Substitutions in a minibinder against GrpE

A phenylalanine on a helix of GrpE marks this site, offering its ring to the binder amid a stretch of largely nonpolar side chains. The target, GrpE from Gammaproteobacteria, is the nucleotide exchange factor of the chaperone DnaK. All structures and binding effects described here are computed, not measured.

Target sequence: MNEETEIKDVEMEQTEENKAPVVDADEVENVEELDAGNSIDKQQDEEVTKLKEEIVRLHAEMDNIRKRNAREFDNLRKFALDKFAKSLIPVADSLDKALEVSQKDDCQVTAEQMIEGTQMTQKVFLKVLKDNGVEVINPVNEKFNPEFHEAMTQVPNPDLKPNTIVDVFQKGYILNGRLVRPAMVVVSK

Starting binder: GKKKKKKKIAIIITIIIKIAELLDFLREALENGADKEIVREIIQNLSDALDDAKEYLEELKNED

Backbone model:
């Protein structure tokens, strides 16, 4: 609990501030004839007034900081969304071309060329994901880790150690270090 | 609001994962010599998923 330390520090500062004299003000001519009780009450009222004005000023300053921070965050978000959207354009262009080719029966494009184009599109798309903090979990032949994997079933496999991932039914994904979806796997037993 | 933005981000991530899976399906279908109509359908699904991702990205960019 750190709250007691902060309260203690605040109380000491208030005590020290209360001991501070007001003598630095240049208005000396009224000091000689002042009733001590009335003079103290006036100084306290002026102090309260100054503190209230400072509280209002600090609240306004805090509001300005909050508004600026919100605007800056929104601008950064929009810039990141624009960059991500632009990175997907080559993927969309590749798919548009593949769709045109698939509709033409007399096209000179072979199945091998379509496979190669698909592999290039996958490479571009995976790079877009990685550059935006999305990582793929595809743990074939790795040891089962319940932190990142979910076992769909277990199958006997005498060639592998128990709890080795035999097959990945569905890949997992991580966004900026946080698990989005575990890999769905088949493990040996 | 902030809750609506989290929902749209989750939807975009889901679409991105679907695109990754559909690209795997396309590659496998081509490698296995799948019928041209099946290949075209997978490519159409990919195109539709990219259009959905574009729509949600525009909505998320304009919400604030």
């Amino acid at each position: 609990m750190n709250e007691e330390t902060e309260i203690k520090d605040v109380e000491m500062e208030q005590t020290e501030e209360n001991k501070a004299p007001v003598v630095d003000a240049d208005e000396v001519e009224n000091v000689e004839e002042l009733d001590a009780g009335n003079s103290i009450d006036k100084q306290q009222d002026e102090e309260v007034t100054k503190l209230k004005e400072e509280i209002v000023r600090l609240h306004a300053e805090m509001d300005n900081i909050r508004k600026r921070n919100a605007r800056e965050f929104d601008n950064l978000r929009k810039f990141a969304l624009d960059k991500f959207a632009k990175s997907l354009i080559p993927v969309a262009d590749s798919l548009d071309k593949a769709l045109e080719v698939s509709q033409k029966d007399d096209c000179q494009v072979t199945a091998e060329q379509m496979i190669e184009g698909t592999q290039m599109t996958q490479k571009v798309f995976l790079k877009v994901l990685k550059d935006n903090g999305v990582e793929v979990i595809n743990p074939v032949n790795e040891k089962f880790n319940p932190e990142f994997h979910e076992a769909m079933t277990q199958v006997p496999n005498p060639d592998l150690k128990p709890n080795t991932i035999v097959d990945v039914f569905q890949k997992g994904y991580i966004l900026n270090g946080r698990l989005v979806r575990p890999a769905m796997v088949v493990v040996s037993k | 609001g902030k809750k609506k933005k989290k929902k749209k981000i989750a939807i975009i991530i889901t679409i991105i994962i679907k695109i990754a899976e559909l690209l795997d399906f396309l590659r496998e279908a081509l490698e296995n010599g799948a019928d041209k109509e099946i290949v075209r359908e997978i490519i159409q699904n990919l195109s539709d998923a990219l259009d959905d991702a574009k729509e949600y990205l525009e909505e998320l960019k304009n919400e604030d």

The binder has 64 residues and two helices. The first crosses that phenylalanine, target Phe125, and the second runs along the target helix bearing Leu95. Below, residues numbered up to 64 are the binder's, and all higher numbers are the target's. Each mutant is made from and compared with the reference, the best design so far.

Mutant 1 is S47Q/K61A, both in the second helix. Ser47 only grazes target Leu95 and Asp96, while Lys61 rests on Lys78 and forms a salt bridge with Asp82. Versus the starting design, this mutant is predicted to be much the stronger binder, and it becomes the reference. Gln47 lies against Leu95 and hydrogen-bonds to Asp96, and Ala61 trades Asp82 for Leu81. Glutamine's longer reach plausibly helps, though neither substitution is tested alone.

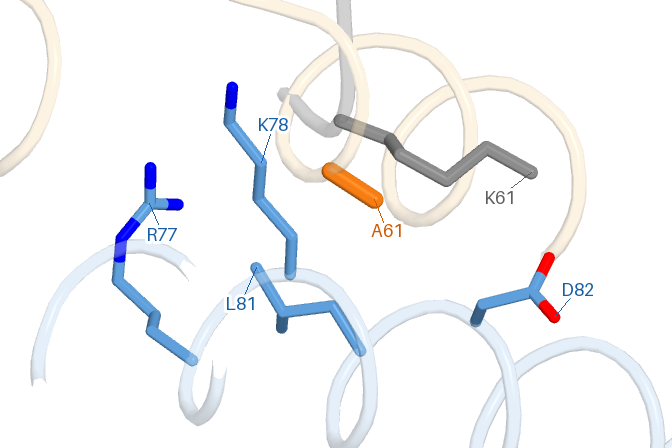
K61A beside target Arg77, Lys78, Leu81 and Asp82, with the old side chain gray, the new one orange and target residues blue. Throughout, dashed lines are the polar contacts of just the one model drawn; the text goes by what most predictions agree on, which may be fewer bonds.

Mutant 2 is I9V/L30I, in the first helix. Ile9 brushes target Leu175, and Leu30 sits against Met114 and Ile115. Applied to the reference, the pair is predicted to be detrimental to binding and is dropped. Val9 has no stable partner, while Ile30 keeps both of leucine's. These small contact changes do not clearly explain the loss.

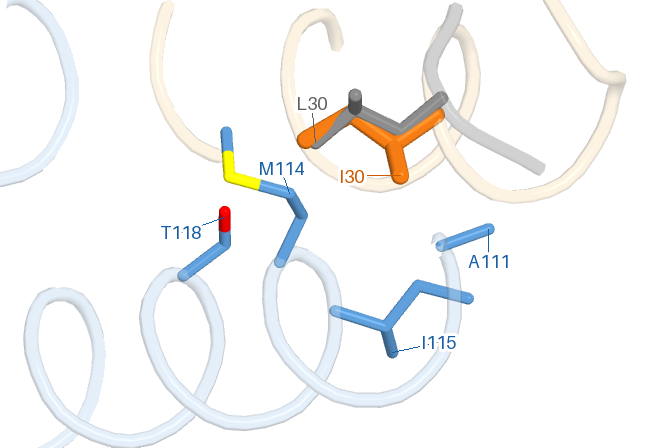
L30I with target Ala111, Met114, Ile115 and Thr118.

Mutant 3 is K5W/I19W. In the first helix, Lys5 lies near the like charge of target Arg77, and Ile19 leans on Phe125. The prediction is a large loss in affinity, so the reference stands. Trp5 contacts Arg77 and Trp19 reaches Val91 as well as Phe125, but the second helix loses contacts at Arg40, Lys54 and Leu60. The bulky rings may shift how that helix sits.

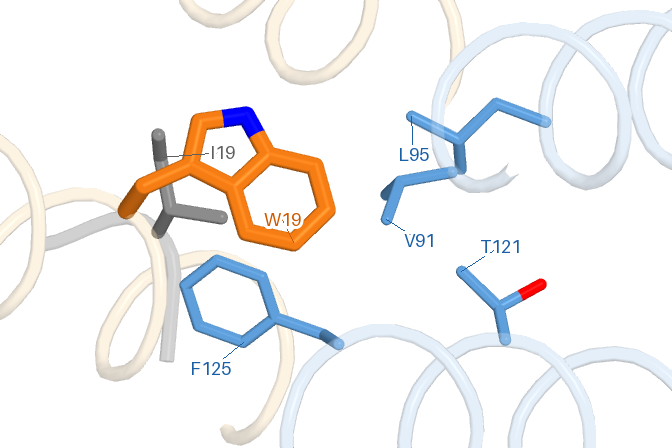
I19W among target Val91, Leu95, Thr121 and Phe125.

Mutant 4 is L26Q/A53T, one in each helix. Leu26 contacts target Thr118, and Ala53 scarcely reaches Leu88. Against the reference, this is expected to be a far weaker binder, and it is set aside. No reliable bound arrangement emerges, so the new contacts are unknown. Polar groups at two nonpolar positions could disturb either the interface or the binder's own fold.

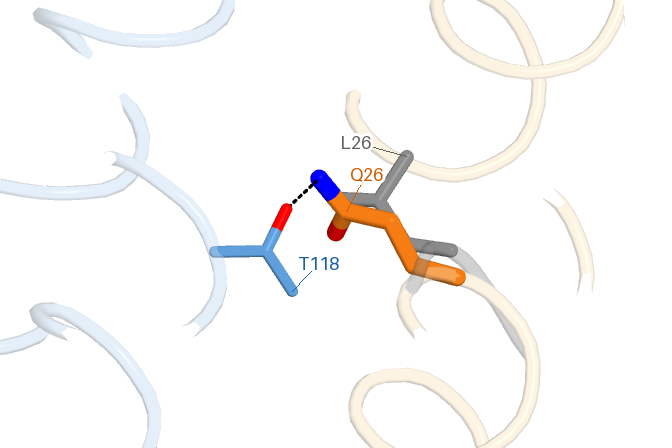
L26Q next to target Thr118.

Mutant 5 is I16V/L60V. Ile16, in the first helix, nestles among target Phe84, Phe125 and Leu129. Leu60, late in the second, touches Leu81 and makes a backbone hydrogen bond to Arg77. The substitutions are predicted to harm binding and are not kept. Val16 retains only Leu129 and Val60 only Leu81, suggesting that valine is too short at one or both sites.

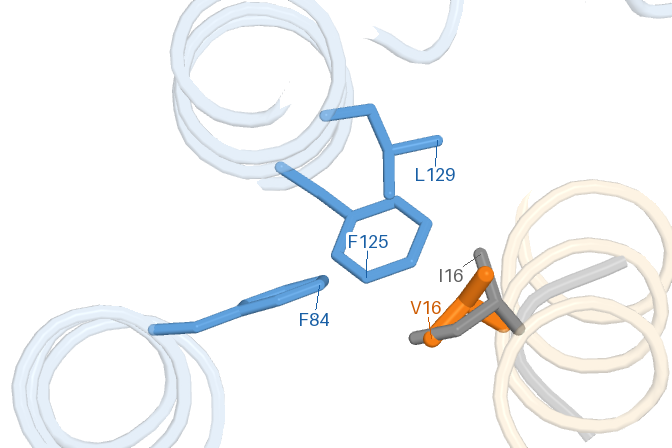
I16V with target Phe84, Phe125 and Leu129.

Mutant 6 is L30M/A61E. Leu30 lies on target Met114 and Ile115, and Ala61, at the other end of the interface, on Lys78 and Leu81. Computed affinity falls sharply, leaving the reference unchanged. The mutant cannot be placed on the target with confidence. Repulsion between Glu61 and target Asp82 is conceivable, but the methionine could equally be responsible.

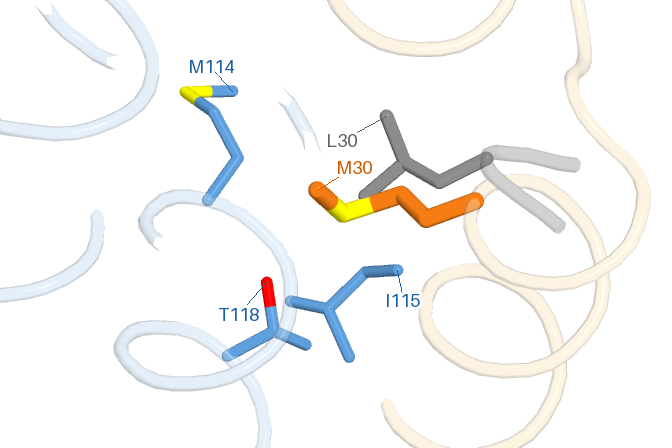
L30M near target Met114, Ile115 and Thr118.

Mutant 7 is L26H/K54Y. Leu26 meets target Thr118 from the first helix, and Lys54 meets Ala85 from the second. Compared with the reference, the mutant is modelled as a much weaker binder and is discarded. Its position on the target is uncertain. As in mutant 4, a more polar residue replaces Leu26, which hints that this position needs a hydrophobic side chain.

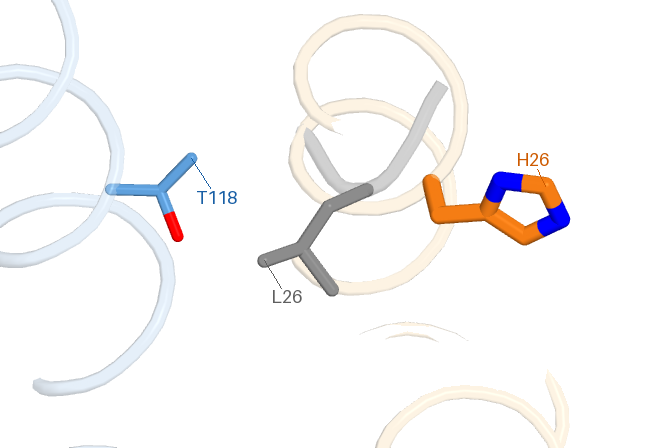
L26H, overlaid on the reference pose, beside target Thr118.

Mutant 8 is L50M/L57I, in the second helix. Leu50 fits among target Leu88, Val91, Ala92 and Leu95, and Leu57 covers Phe84 and Ala85. The pair is predicted to be strongly detrimental to binding, and both leucines stay. Met50 loses Leu95, Ile57 exchanges Ala85 for Leu81, and Lys54 also leaves Ala85. Both replacements are hydrophobic, so the likely problem is shape.

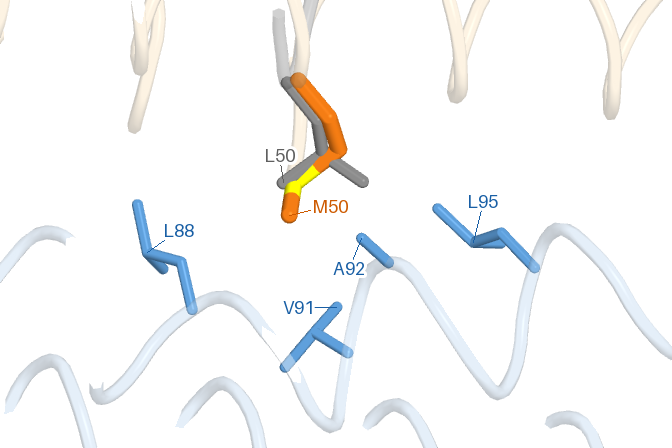
L50M among target Leu88, Val91, Ala92 and Leu95.

Mutant 9 is I17V/L30M, in the first helix. Ile17 rests on Tyr173 in a target strand, and Leu30 on Met114 and Ile115. The expected result is a large drop in affinity, so neither is carried forward. Val17 still touches Tyr173, and Met30 adds Thr118 to leucine's partners. The contacts leave the drop unexplained, although L30M is shared with mutant 6.

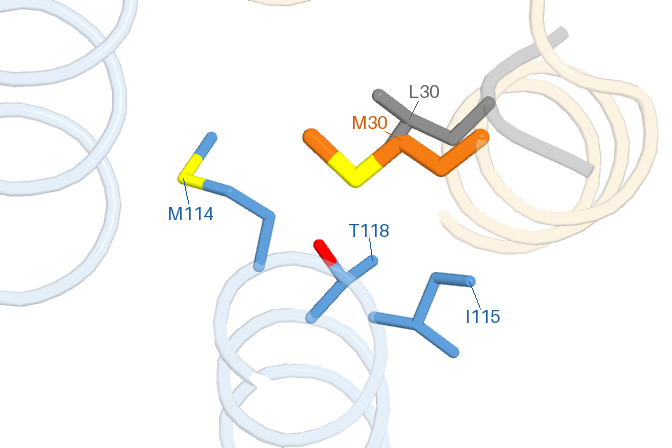
L30M with target Met114, Ile115 and Thr118.

Mutant 10 is I13M/K54F. Ile13, in the first helix, contacts target strand residues Leu175 and Val180, while Lys54, in the second, touches Ala85. Versus the reference, this is predicted to be the stronger binder, and it becomes the new reference, retaining S47Q/K61A. Met13 extends to Val134, and Phe54 spreads across Ala85, Leu88, Ile89 and Ala92. Fuller coverage of nonpolar surface, by either or both, probably outweighs Ile16 leaving Phe125 and Leu50 leaving Leu88.

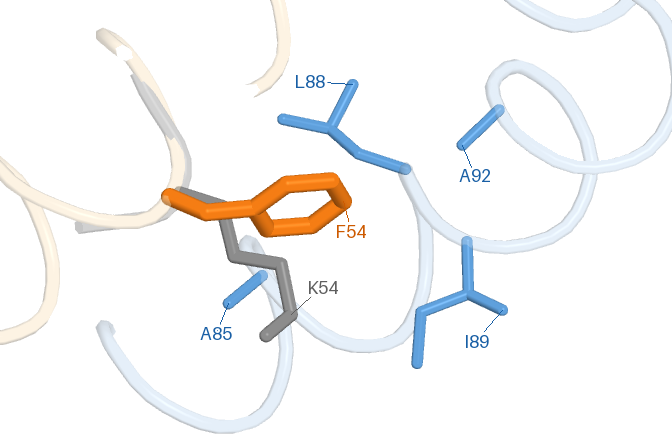
K54F with target Ala85, Leu88, Ile89 and Ala92.

Mutant 11 is E21Q/L23Y, in the first helix. Glu21 forms a salt bridge with target Arg181, and Leu23 lies against Gln122 and Phe125. The pair is predicted to weaken binding and is dropped. Tyr23 adds Val91, Leu95 and Thr121, but Gln21 hardly meets Arg181, Ala20 leaves Phe125, and Ile43 leaves Leu95. The lost charge pair or crowding by the ring may cost more than the new contacts return.

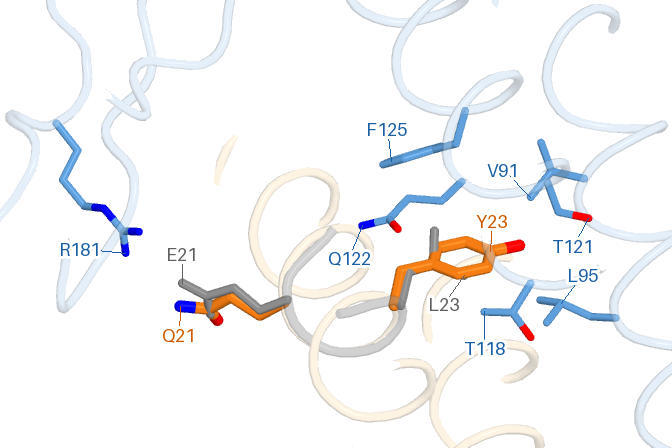
E21Q/L23Y with target Val91, Leu95, Thr121, Gln122, Phe125 and Arg181.

Mutant 12 is I17L/K36E. Ile17 sits on target Tyr173, and Lys36, early in the second helix, hydrogen-bonds to the backbone of Lys104. Modelled affinity drops steeply, and the reference holds. There is no dependable pose from which to read new contacts. Together with mutant 9, this may indicate a need for isoleucine's shape at position 17, though the charge reversal could also matter.

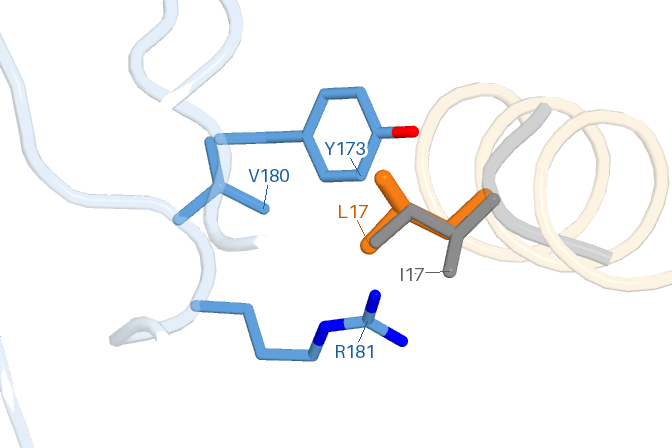
I17L beside target Tyr173, Val180 and Arg181.

Mutant 13 is A20G/I43K, one in each helix. Ala20 touches target Phe125, and Ile43 contacts Leu95, Ala98 and Leu99. The mutant is predicted to bind about as well as the reference, which stays. Gly20 only skims Phe125 and Tyr173. Lys43 runs along Leu95 and Leu99, forms a salt bridge with Asp96 and hydrogen-bonds to Gln103. These polar gains may offset packing lost at positions 20, 40 and 44.

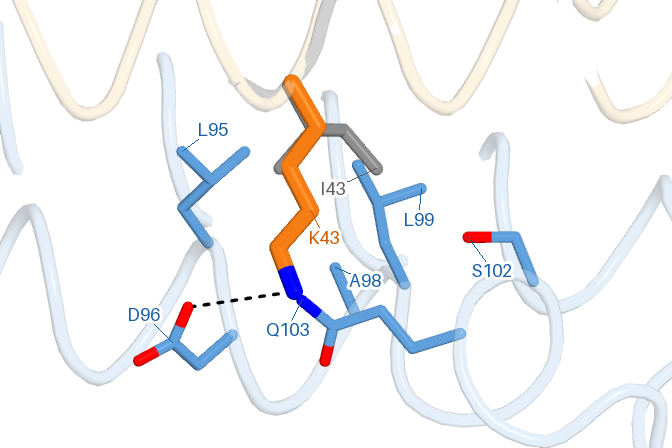
I43K among target Leu95, Asp96, Ala98, Leu99 and Gln103.

Mutant 14 is D24E/R40I. In the first helix, Asp24 hydrogen-bonds to target Gln122 and pairs with the charge of Lys171. In the second, Arg40 lies along Leu99, Ser102 and Gln103, hydrogen-bonding to the Ser102 backbone. The pair is predicted to be neutral for binding and is not adopted. Glu24 keeps only Gln122, and Ile40 keeps the packing without the hydrogen bond. Contacts gained by Ile16 and Lys36 may compensate.

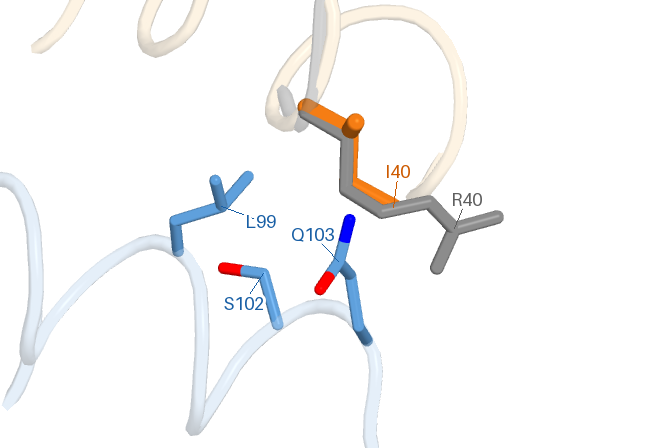
R40I with target Leu99, Ser102 and Gln103.

Mutant 15 is L30I/A61K, which restores the starting lysine. Leu30 contacts target Met114 and Ile115, and Ala61 now touches only Leu81. No real difference in affinity is expected, and the reference remains. Ile30 adds Thr118, Lys61 regains Lys78 and the Asp82 salt bridge, and Lys36 loses its bond to Lys104. This points tentatively to S47Q as the source of mutant 1's gain, but opposing effects could be cancelling here.

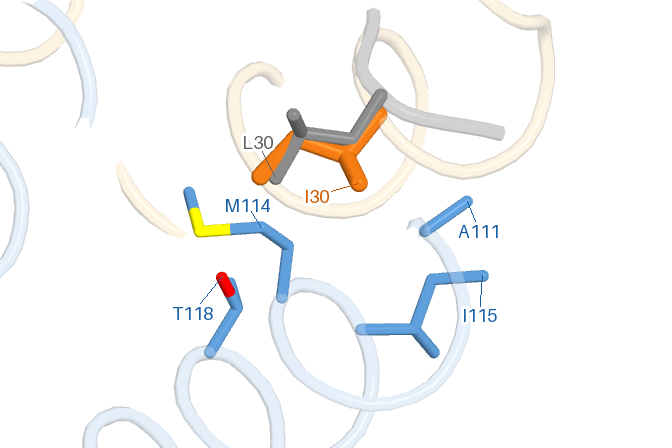
L30I near target Ala111, Met114, Ile115 and Thr118.

Mutant 16 is E21D/K36Y. Glu21 pairs with Arg181 on a target strand, and Lys36 bonds to the loop backbone at Lys104. Relative to the reference, this is the weaker binder by prediction, and it is not kept. Asp21 preserves the salt bridge, while Tyr36 makes only glancing contacts, including Ser102 and Met114. Binder Arg27 leaves Gln119 and approaches the like charge of Lys171, perhaps because the shorter acid shifts the first helix.

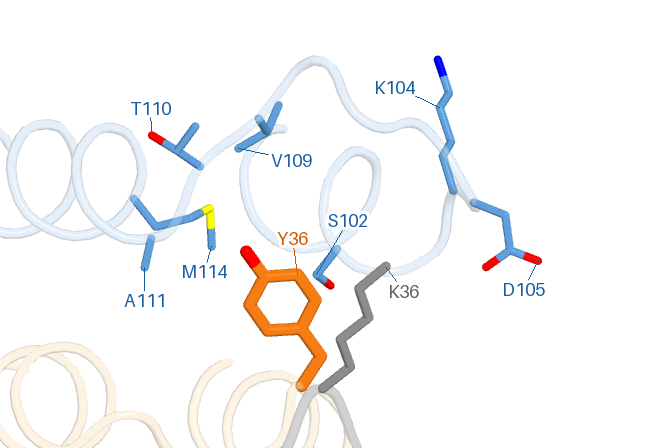
K36Y with target Ser102, Lys104, Val109, Thr110, Ala111 and Met114.

Mutant 17 is A20T/K36Q. Ala20 faces target Phe125, and Lys36 donates its hydrogen bond to the Lys104 backbone. Predicted affinity is about the same, so the reference is retained. Thr20 contacts Tyr173 instead, Gln36 just brushes Ser102, and Leu50 recovers Leu88. As in mutant 15, the bond to Lys104 appears dispensable.

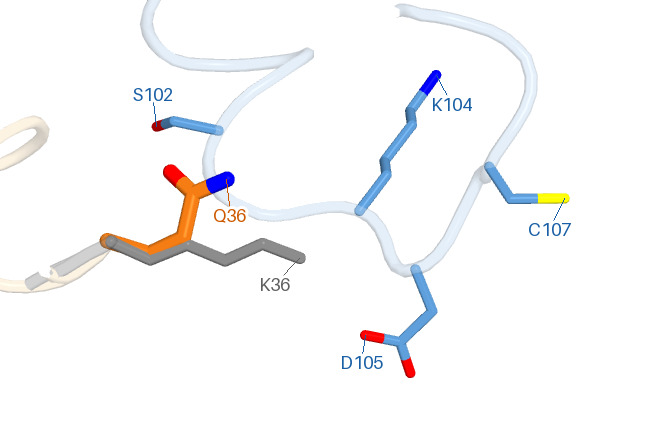
K36Q beside target Ser102, Lys104, Asp105 and Cys107.

The best design overall is mutant 10, which carries I13M/S47Q/K54F/K61A and is predicted to bind far better than the start, with a confidently modelled interface.

Final binder: GKKKKKKKIAIIMTIIIKIAELLDFLREALENGADKEIVREIIQNLQDALDDAFEYLEELANED

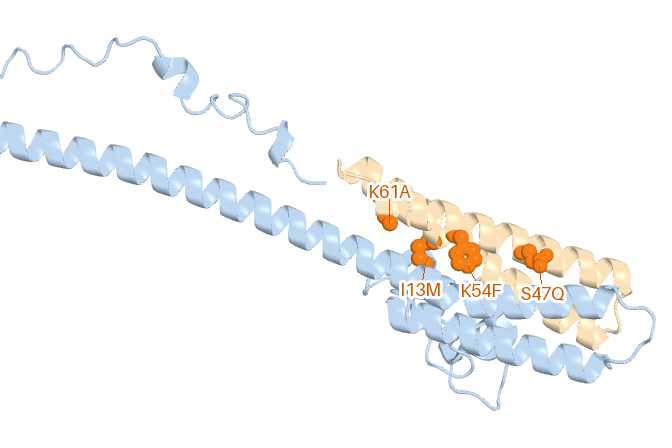
The final complex, with the target pale blue, the binder pale orange and side chains that differ from the start as orange spheres.

The predictions favor two closely fitted hydrophobic helix faces with polar partners alongside, although paired substitutions make each single preference an inference. On the binder's first helix, Met13 and Ile17 cover the target strands, Ile16 meets Phe84 and Leu129, and Ile19, Ala20 and Leu23 surround Phe125. Leu26 and Leu30 continue the nonpolar face toward Met114, and Glu21 supplies a long acidic partner for Arg181. On the second helix, the favored set is leucine at 50 and 57, phenylalanine at 54 over the patch from Ala85 to Ala92, and glutamine at 47 to reach Asp96. Positions 20, 24, 36, 40, 43 and 61 each accept some variation.

The predictions disfavor mutants that put large rings at 19 or 23, polar residues at 26, methionine at 30 or glutamate at 36 or 61, as well as those that shorten positions 16 and 60 or replace Ile17 or Glu21. Even conservative hydrophobic swaps can be costly, so this target appears to reward side chains that cover its nonpolar patches while preserving the fit of both helices.